Scientist: The target is a DUF2625 family protein from Streptococcus: MKNILIKFETSNNAIDYRIDNEELLNGDNCEDTFDVNSISEIFGYITINRYLKILGNDPNFGLKWANNIYGNSYDKTSLLVAYDIFGGLFVIKDYQFGGEQIWYFAPDTMNWENLEITYKSFIKWICTDEFSLFYSDFPIEYIYSQSIKIEKDEVLLIYPYLWSKEYKTGVPSINVIPFKELFELNQDIYRQL

The starting nanobody, numbered sequentially along its chain, is: QVQLVETGGGLVQAGGSLRLSCATSGFTSDIFVSGWYRQAPGKERELVASITSSGRTNYADSVKGRFTISRDNAKNTISLEMNSLKPDDTAVYYCNIKLAEDIDDSNWGQGTQVTVSS

Structure prediction before any mutation:
């Protein structure tokens, strides 16, 4: 597990985290222990480039909290493992039945995309330069230019919506709202499409 | 084992077009990310375009609107359509894949030269 901290430190991505279980980190672990159980027991959270949050064991804003919102509303068989500030969701599909693949809910298209990778590969991917390019069509530079503070459960409502044709013709307005509110808004929109 | 072979490079006048192709073989894992990189003399290798297993494409700002990446899963090929070429696009172009089971390992081709004359 200490190999993961080396990957975080050497990455070109800005990776911030809280270690909640240091004794588990100090084991003789290698990269083959980058599973959701190990990562979520060690870390309260992991944040990448200020726009992606990987859910850990934070008692207030961790895996349990997020999956109470996600599972109670829509899908109790899958596991939400990360979300981004744009309303994107990273989910292990059919986790309760042994599913291993990460699916991404894309707020810029309002579609689910099968990434065809496991959680282990997802953790490795967030350390790569290719990860940051995944977000290249999102308004990252505009958001960085703003003095916006995003707290532990907060995300951005962007208007015009990222999936709309009107988004491409102007400067968006940005409001900080709770994750639950954006999730429920996007699920309501997704159901109507 | 993993083999990537780039074709389609050459000399072209500014404003012209080229289509690069990368044949991939020698693996059983699914490809997670495919990309095209380029390296001009005396410069670092830079990412030009990428495409994920789900079909999500991304481009460097310098090529947006001019270049198009695509992949053909049946033929195991990755293509880069390059239009409105500029002298600044002159470089060796490399294709790259990351396999779903081995994200840490990048697999590179030998490269193909693209030269854009003014």
């Amino acid at each position: 597990m200490k190999n993961i901290l080396i990957k975080f430190e050497t990455s070109n991505n800005a990776i911030d985290y809280r270690i909640d279980n240091e004794e588990l980190l100090n084991g003789d672990n290698c990269e083959d222990t980058f599973d959701v159980n190990s990562i979520s027991e060690i870390f309260g959270y992991i944040t990448i480039n200020r726009y992606l949050k990987i859910l850990g064991n934070d008692p207030n804003f961790g895996l349990k909290w997020a999956n109470n919102i996600y599972g109670n509303s829509y899908d109790k068989t899958s596991l939400l493992v990360a979300y981004d500030i744009f309303g994107g969701l990273f989910v292990i599909k059919d986790y309760q039945f042994g599913g291993e693949q990460i699916w991404y809910f894309a707020p810029d298209t309002m579609n689910w995309e099968n990434l065809e990778i496991t959680y282990k590969s997802f953790i490795k991917w967030i350390c790569t330069d290719e990860f940051s390019l995944f977000y290249s069509d999102f308004p990252i530079e505009y958001i960085y230019s703003q003095s916006i503070k995003i707290e532990k459960d907060e995300v951005l409502l962007i208007y015009p919506y990222l999936w709309s044709k009107e988004y491409k013709t102007g400067v968006p307005s940005i409001n900080v709202i709770p994750f639950k509110e954006l999730f429920e808004l996007n699920q309501d929109i997704y159901r109507q499409l | 084992q993993v083999q990537l072979v780039e074709t389609g490079g050459g000399l072209v006048q500014a404003g012209g077009s080229l289509r690069l192709s990368c044949a991939t073989s020698g693996f059983t894992s699914d490809i997670f990310v495919s990309g095209w990189y380029r390296q001009a003399p005396g410069k670092e290798r830079e990412l030009v375009a990428s495409i994920t297993s789900s079909g999500r494409t991304n481009y460097a700002d310098s090529v947006k609107g001019r270049f198009t990446i695509s992949r053909d899963n049946a033929k195991n090929t990755i293509s880069l359509e390059m239009n409105s070429l500029k002298p600044d696009d002159t470089a060796v172009y490399y294709c790259n894949i990351k396999l779903a089971e081995d994200i840490d390992d990048s697999n590179w081709g030998q490269g193909t030269q693209v030269t854009v004359s003014s």

All structures and binding outcomes here are computed predictions, not measurements.

What happens with Arg56Ser in CDR2 and Ile103Pro in CDR3?

Colleague: A large predicted loss, with no reliable binding pose. Arg56 normally forms salt bridges with the target's Asp108 and Glu113 and rests against Phe134, while Ile103 lies on its helical Ser121, Lys124 and Trp125. Serine lacks the charge and reach, and proline constrains the loop, so either could be responsible.

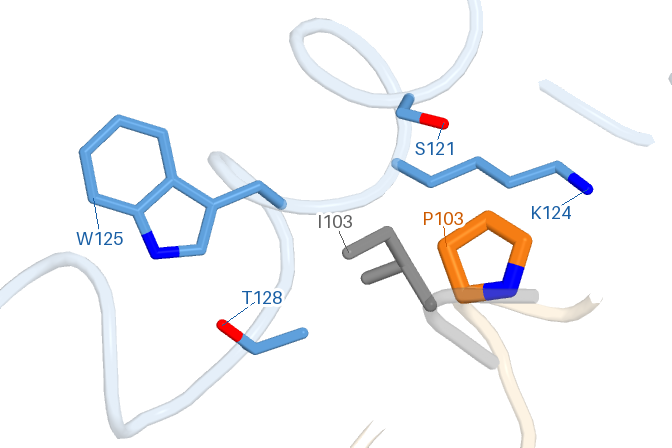
Ile103Pro, overlaid on the earlier pose near Ser121, Lys124 and Trp125, with the old side chain gray, the new orange and target residues blue. Each close-up shows one of several predicted models, with close polar atoms joined by dashes; the text goes by what most predictions agree on, which may be fewer bonds.

Scientist: And Arg56Pro with Asp104Asn in CDR3?

Colleague: That is expected to reduce affinity sharply, and the pose is uncertain. Asp104 pairs with the target's Lys7 and Lys124. Asparagine keeps its shape without its charge, so this candidate gives up both sites' salt bridges.

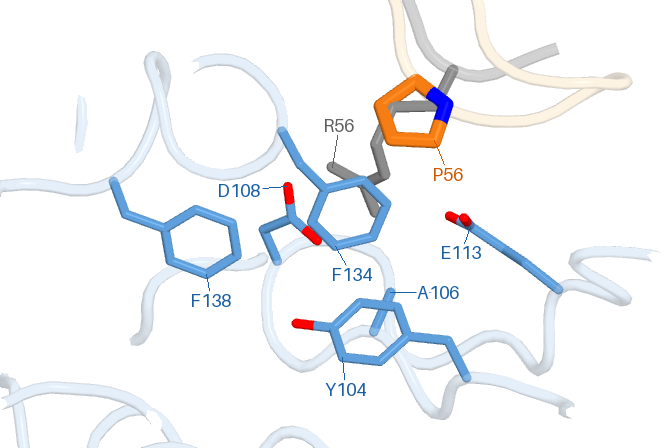
Arg56Pro, overlaid on the earlier pose near target Asp108, Glu113 and Phe134.

Scientist: What about Ser54Ala in CDR2 with Asp104Thr?

Colleague: A predicted loss, again without a dependable pose. Alanine cannot make Ser54's hydrogen bond to the target's Glu113, and neutral threonine cannot form salt bridges with the lysines. Their effects can't be separated.

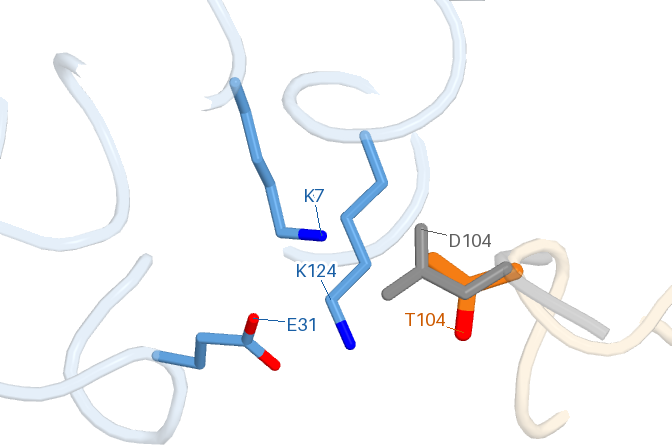
Asp104Thr beside target Lys7, Glu31 and Lys124.

Scientist: How do Ser53Leu in CDR2 and Ile103Leu fare?

Colleague: They are expected to reduce affinity, and the placement is unclear. Ser53 hydrogen-bonds to the backbone of the target's Leu115, which a leucine side chain cannot do. At 103, leucine stays hydrophobic but branches differently, perhaps fitting the helix less well.

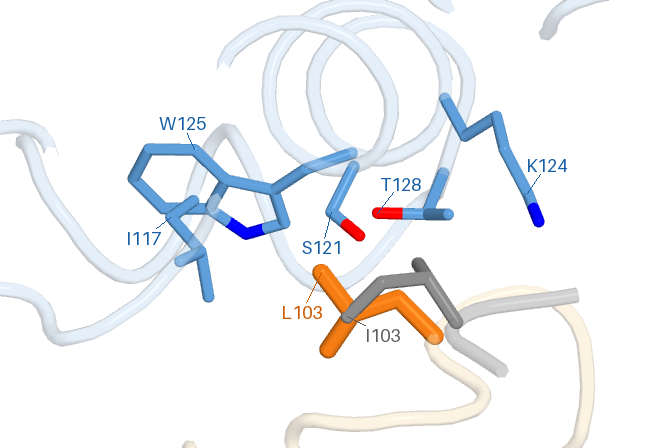
Ile103Leu beside target Ser121, Lys124 and Trp125.

Scientist: What about Phe32Asn in CDR1 with Ser54Pro?

Colleague: The predicted loss is large, and no convincing pose emerges. Phe32 covers a hydrophobic target patch of Leu115, Ile117 and Trp125, which small, polar asparagine probably cannot fill. Proline may also distort CDR2.

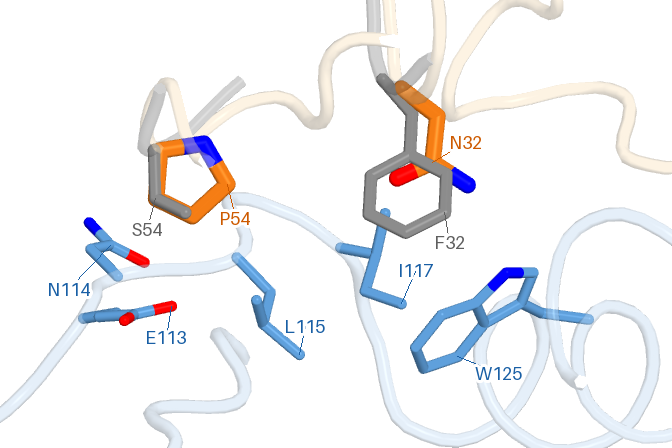
Phe32Asn and Ser54Pro, overlaid on the earlier pose near target Glu113, Leu115, Ile117 and Trp125.

Scientist: And Asp104Lys alone?

Colleague: It is expected to reduce affinity greatly, with no trustworthy pose. A positive charge replaces the partner of the target's Lys7 and Lys124, presumably turning attraction into repulsion.

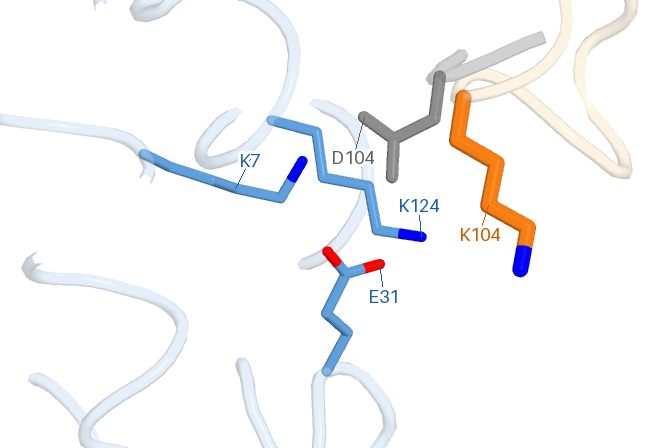
Asp104Lys, overlaid on the earlier pose near target Lys7, Glu31 and Lys124.

Scientist: What do Val33Ile in CDR1 and Asn96Leu in CDR3 do?

Colleague: They bring a large predicted gain, and this candidate becomes the incumbent. Neither original residue consistently touches the target. Ile33 just grazes its Trp125 and Glu130, and Leu96 still makes no stable contact. That hardly explains the gain. The more hydrophobic pair might support the binding loops, but neither can be credited alone.

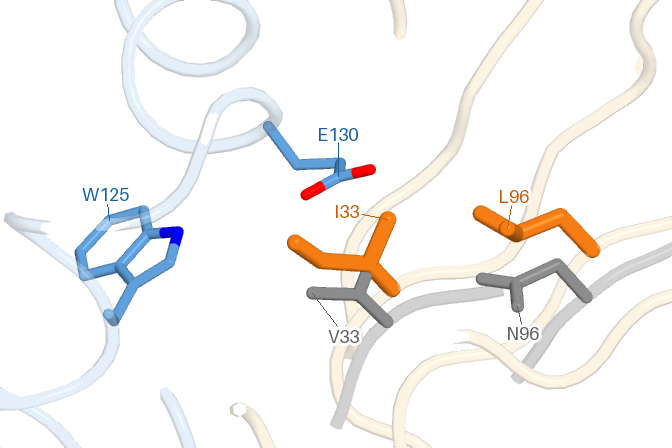
Val33Ile and Asn96Leu, with target Trp125 and Glu130.

Scientist: On that incumbent, what about Phe32Met with Ala100Lys in CDR3?

Colleague: A large predicted loss. Met32 keeps only Trp125 of the target's hydrophobic patch. Lys100 gains a salt bridge to Glu116 and a hydrogen bond to Leu115's backbone, but loses alanine's backbone bond to Ser121. The binder's Ser53 also loses its bond to Leu115. The new contacts apparently don't compensate.

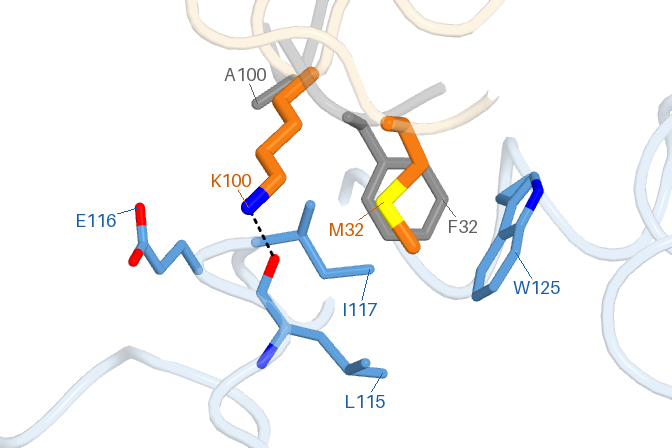
Ala100Lys and Phe32Met beside target Leu115, Glu116, Ile117 and Trp125.

Scientist: What does Arg56Tyr do by itself?

Colleague: It is expected to reduce affinity sharply, leaving the pose unresolved. Tyrosine could in principle lie against the target's Phe134, but cannot form salt bridges with Asp108 and Glu113. That suggests bulk is no substitute for positive charge here.

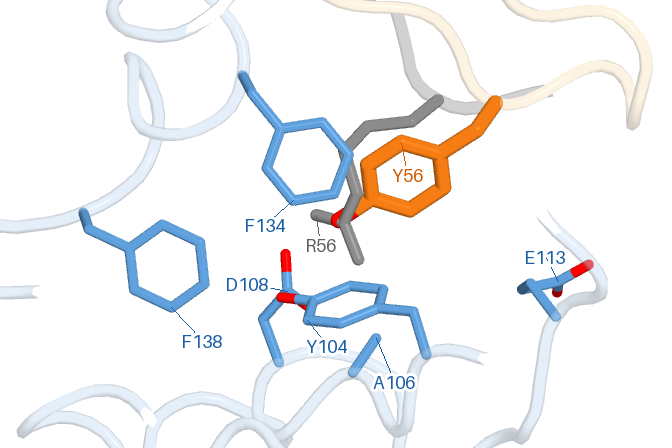
Arg56Tyr beside target Asp108, Glu113 and Phe134.

Scientist: And Ile33Asn with Arg56Val?

Colleague: Another large predicted loss without a credible pose. Valine is short and uncharged, so the missing salt bridges could suffice to explain it. Asparagine's effect near the target's Trp125 and Glu130 can't be distinguished.

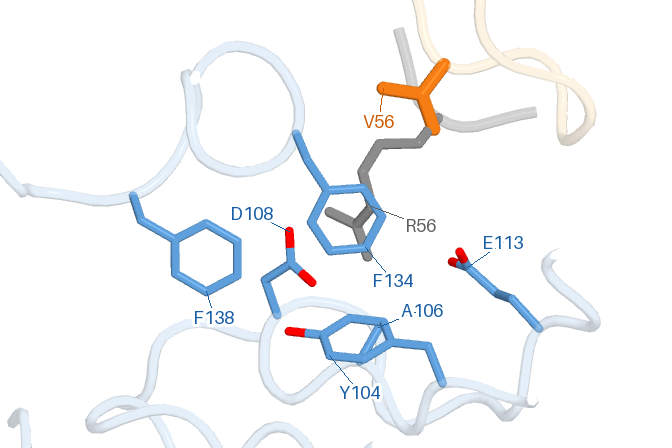
Arg56Val beside target Asp108, Glu113 and Phe134.

Scientist: How about Asn58Ser in CDR2?

Colleague: It is expected to enhance affinity, and joins the incumbent. Asparagine both hydrogen-bonds to and presses against Ser136 in a target loop, whereas serine keeps just the bond. A smaller side chain may sit more comfortably there.

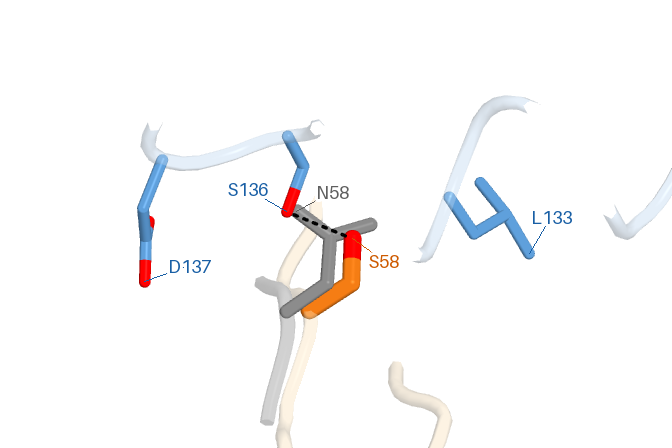
Asn58Ser beside target Leu133, Ser136 and Asp137.

Scientist: What about Ile33Leu with Ser58Asn?

Colleague: That gives a predicted loss. Leu33 contacts the target's Glu130, as Ile33 now does, and Asn58 again leans on Ser136. Undoing the previous mutation could account for the result, so it says little about leucine.

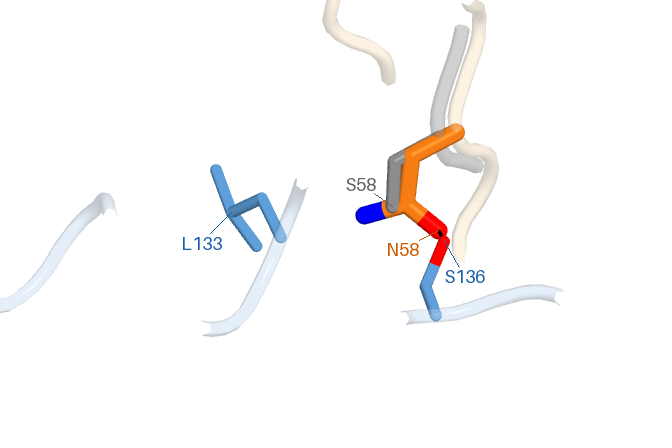
Ser58Asn beside target Leu133 and Ser136.

Scientist: And Thr52Gly in CDR2 with Ser58Leu?

Colleague: The pair is expected to reduce affinity greatly. Glycine gives up threonine's light touch on the target's Phe134. Leu58 lies against Leu133 and Ser136 but loses the hydrogen bond. Crowding at 58 or a looser CDR2 could contribute.

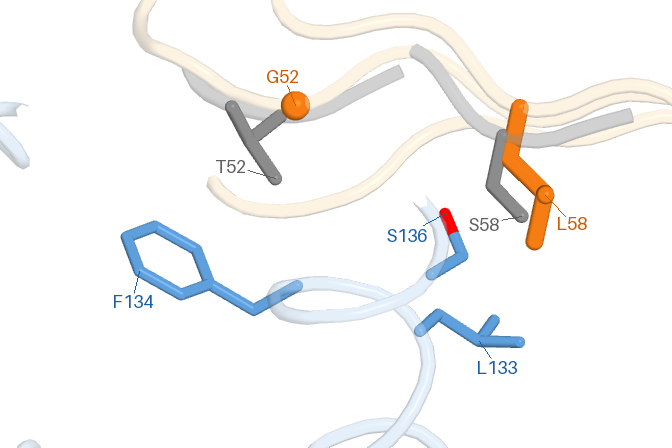
Ser58Leu and Thr52Gly near target Leu133, Phe134 and Ser136.

Scientist: What happens with Phe32Tyr and Ser54Tyr?

Colleague: A large predicted loss. Tyr32 hydrogen-bonds to the backbone of the target's Leu115 but leaves Trp125, and Tyr54 moves from Glu113 to Leu115 and Glu116. Arg56 loses its bridge to Asp108, and Ser53 its bond to Leu115. The added bulk seems to shift the binder.

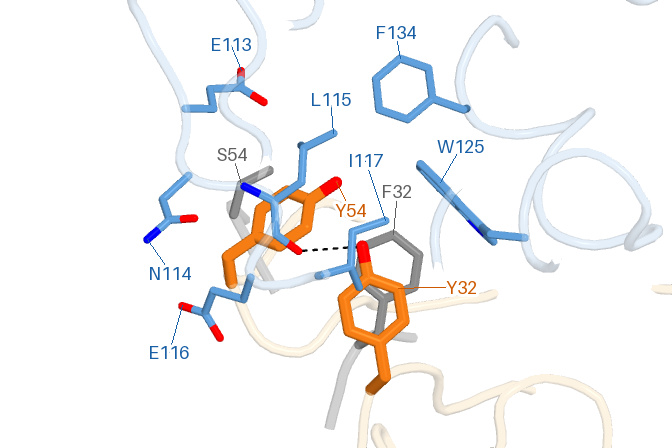
Phe32Tyr and Ser54Tyr near target Glu113, Leu115, Glu116 and Trp125.

Scientist: What about Thr52Leu with Ser54Gly?

Colleague: They are expected to enhance affinity, and both enter the incumbent. Where threonine only brushes the target's Phe134, Leu52 nestles against both Phe134 and Trp125, a plausible hydrophobic fit. Gly54 drops the bond to Glu113 and just skims Asn114, so that bond appears dispensable here. The target's Ser136 trades its hydrogen bond with Ser58 for bonds with the binder's Tyr59 and Lys64. Neither mutation's share is isolated.

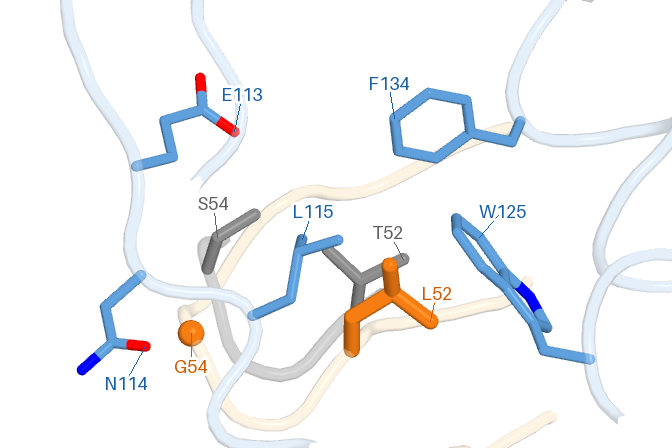
Thr52Leu and Ser54Gly near target Glu113, Asn114, Trp125 and Phe134.

Scientist: And Ala100Asn with Asp104Glu?

Colleague: Predicted affinity is essentially unchanged, so the incumbent stays. Asn100 keeps the backbone bond to the target's Ser121 and adds a bond to Glu116's backbone. Glu104 still pairs with Lys7 but no longer forms a salt bridge with Lys124. Like aspartate, it sits near the similarly charged Glu31. Gains and losses may cancel.

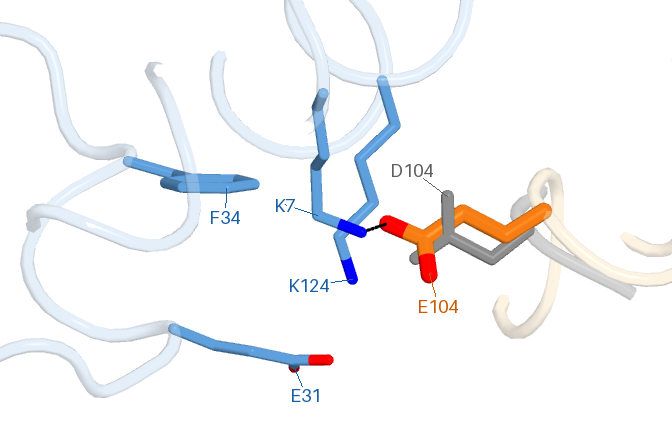
Asp104Glu beside target Lys7, Glu31 and Lys124.

Scientist: Which design is best overall?

Colleague: The one carrying Val33Ile, Thr52Leu, Ser54Gly, Asn58Ser and Asn96Leu, with a confidently modelled interface and a large predicted gain over the start.

Its sequence is: QVQLVETGGGLVQAGGSLRLSCATSGFTSDIFISGWYRQAPGKERELVASILSGGRTSYADSVKGRFTISRDNAKNTISLEMNSLKPDDTAVYYCLIKLAEDIDDSNWGQGTQVTVSS

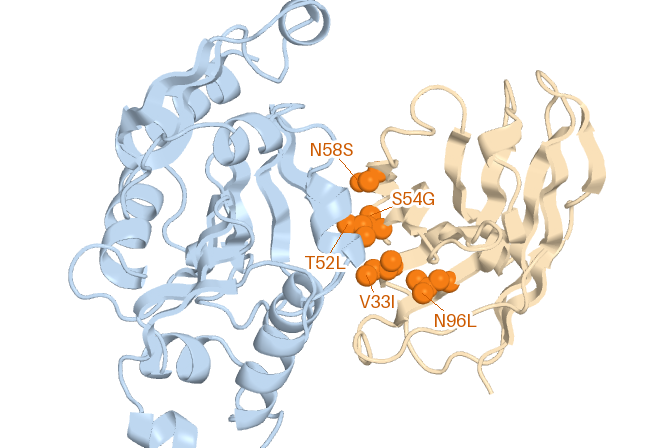
The final complex, with the target pale blue, the binder pale orange and side chains that differ from the start as orange spheres.

Scientist: So what does this target want from a binder?

Colleague: The predictions favor hydrophobic packing flanked by matched charges. The binder's Phe32, Leu52 and Ile103 gather around the target's Trp125, and framework Leu47 covers Leu133. Position 56 wants arginine for the target's Asp108 and Glu113, and position 104 an acidic side chain for Lys7 and Lys124. The binder's Lys64 and Lys98 pair with Asp137 and Glu130, while Ser53 and Ala100 hydrogen-bond to Leu115 and Ser121.

Small residues at 54 and 58 and hydrophobic ones at 33 and 96 are favored too, though only Ser58 has support from a single mutation. The predictions argue most clearly against losing the charge at 56 or reversing it at 104. On the weaker evidence of paired mutations, they also disfavor replacing Phe32 or Ile103, adding bulk at 53, 54 or 58, and putting proline in these loops.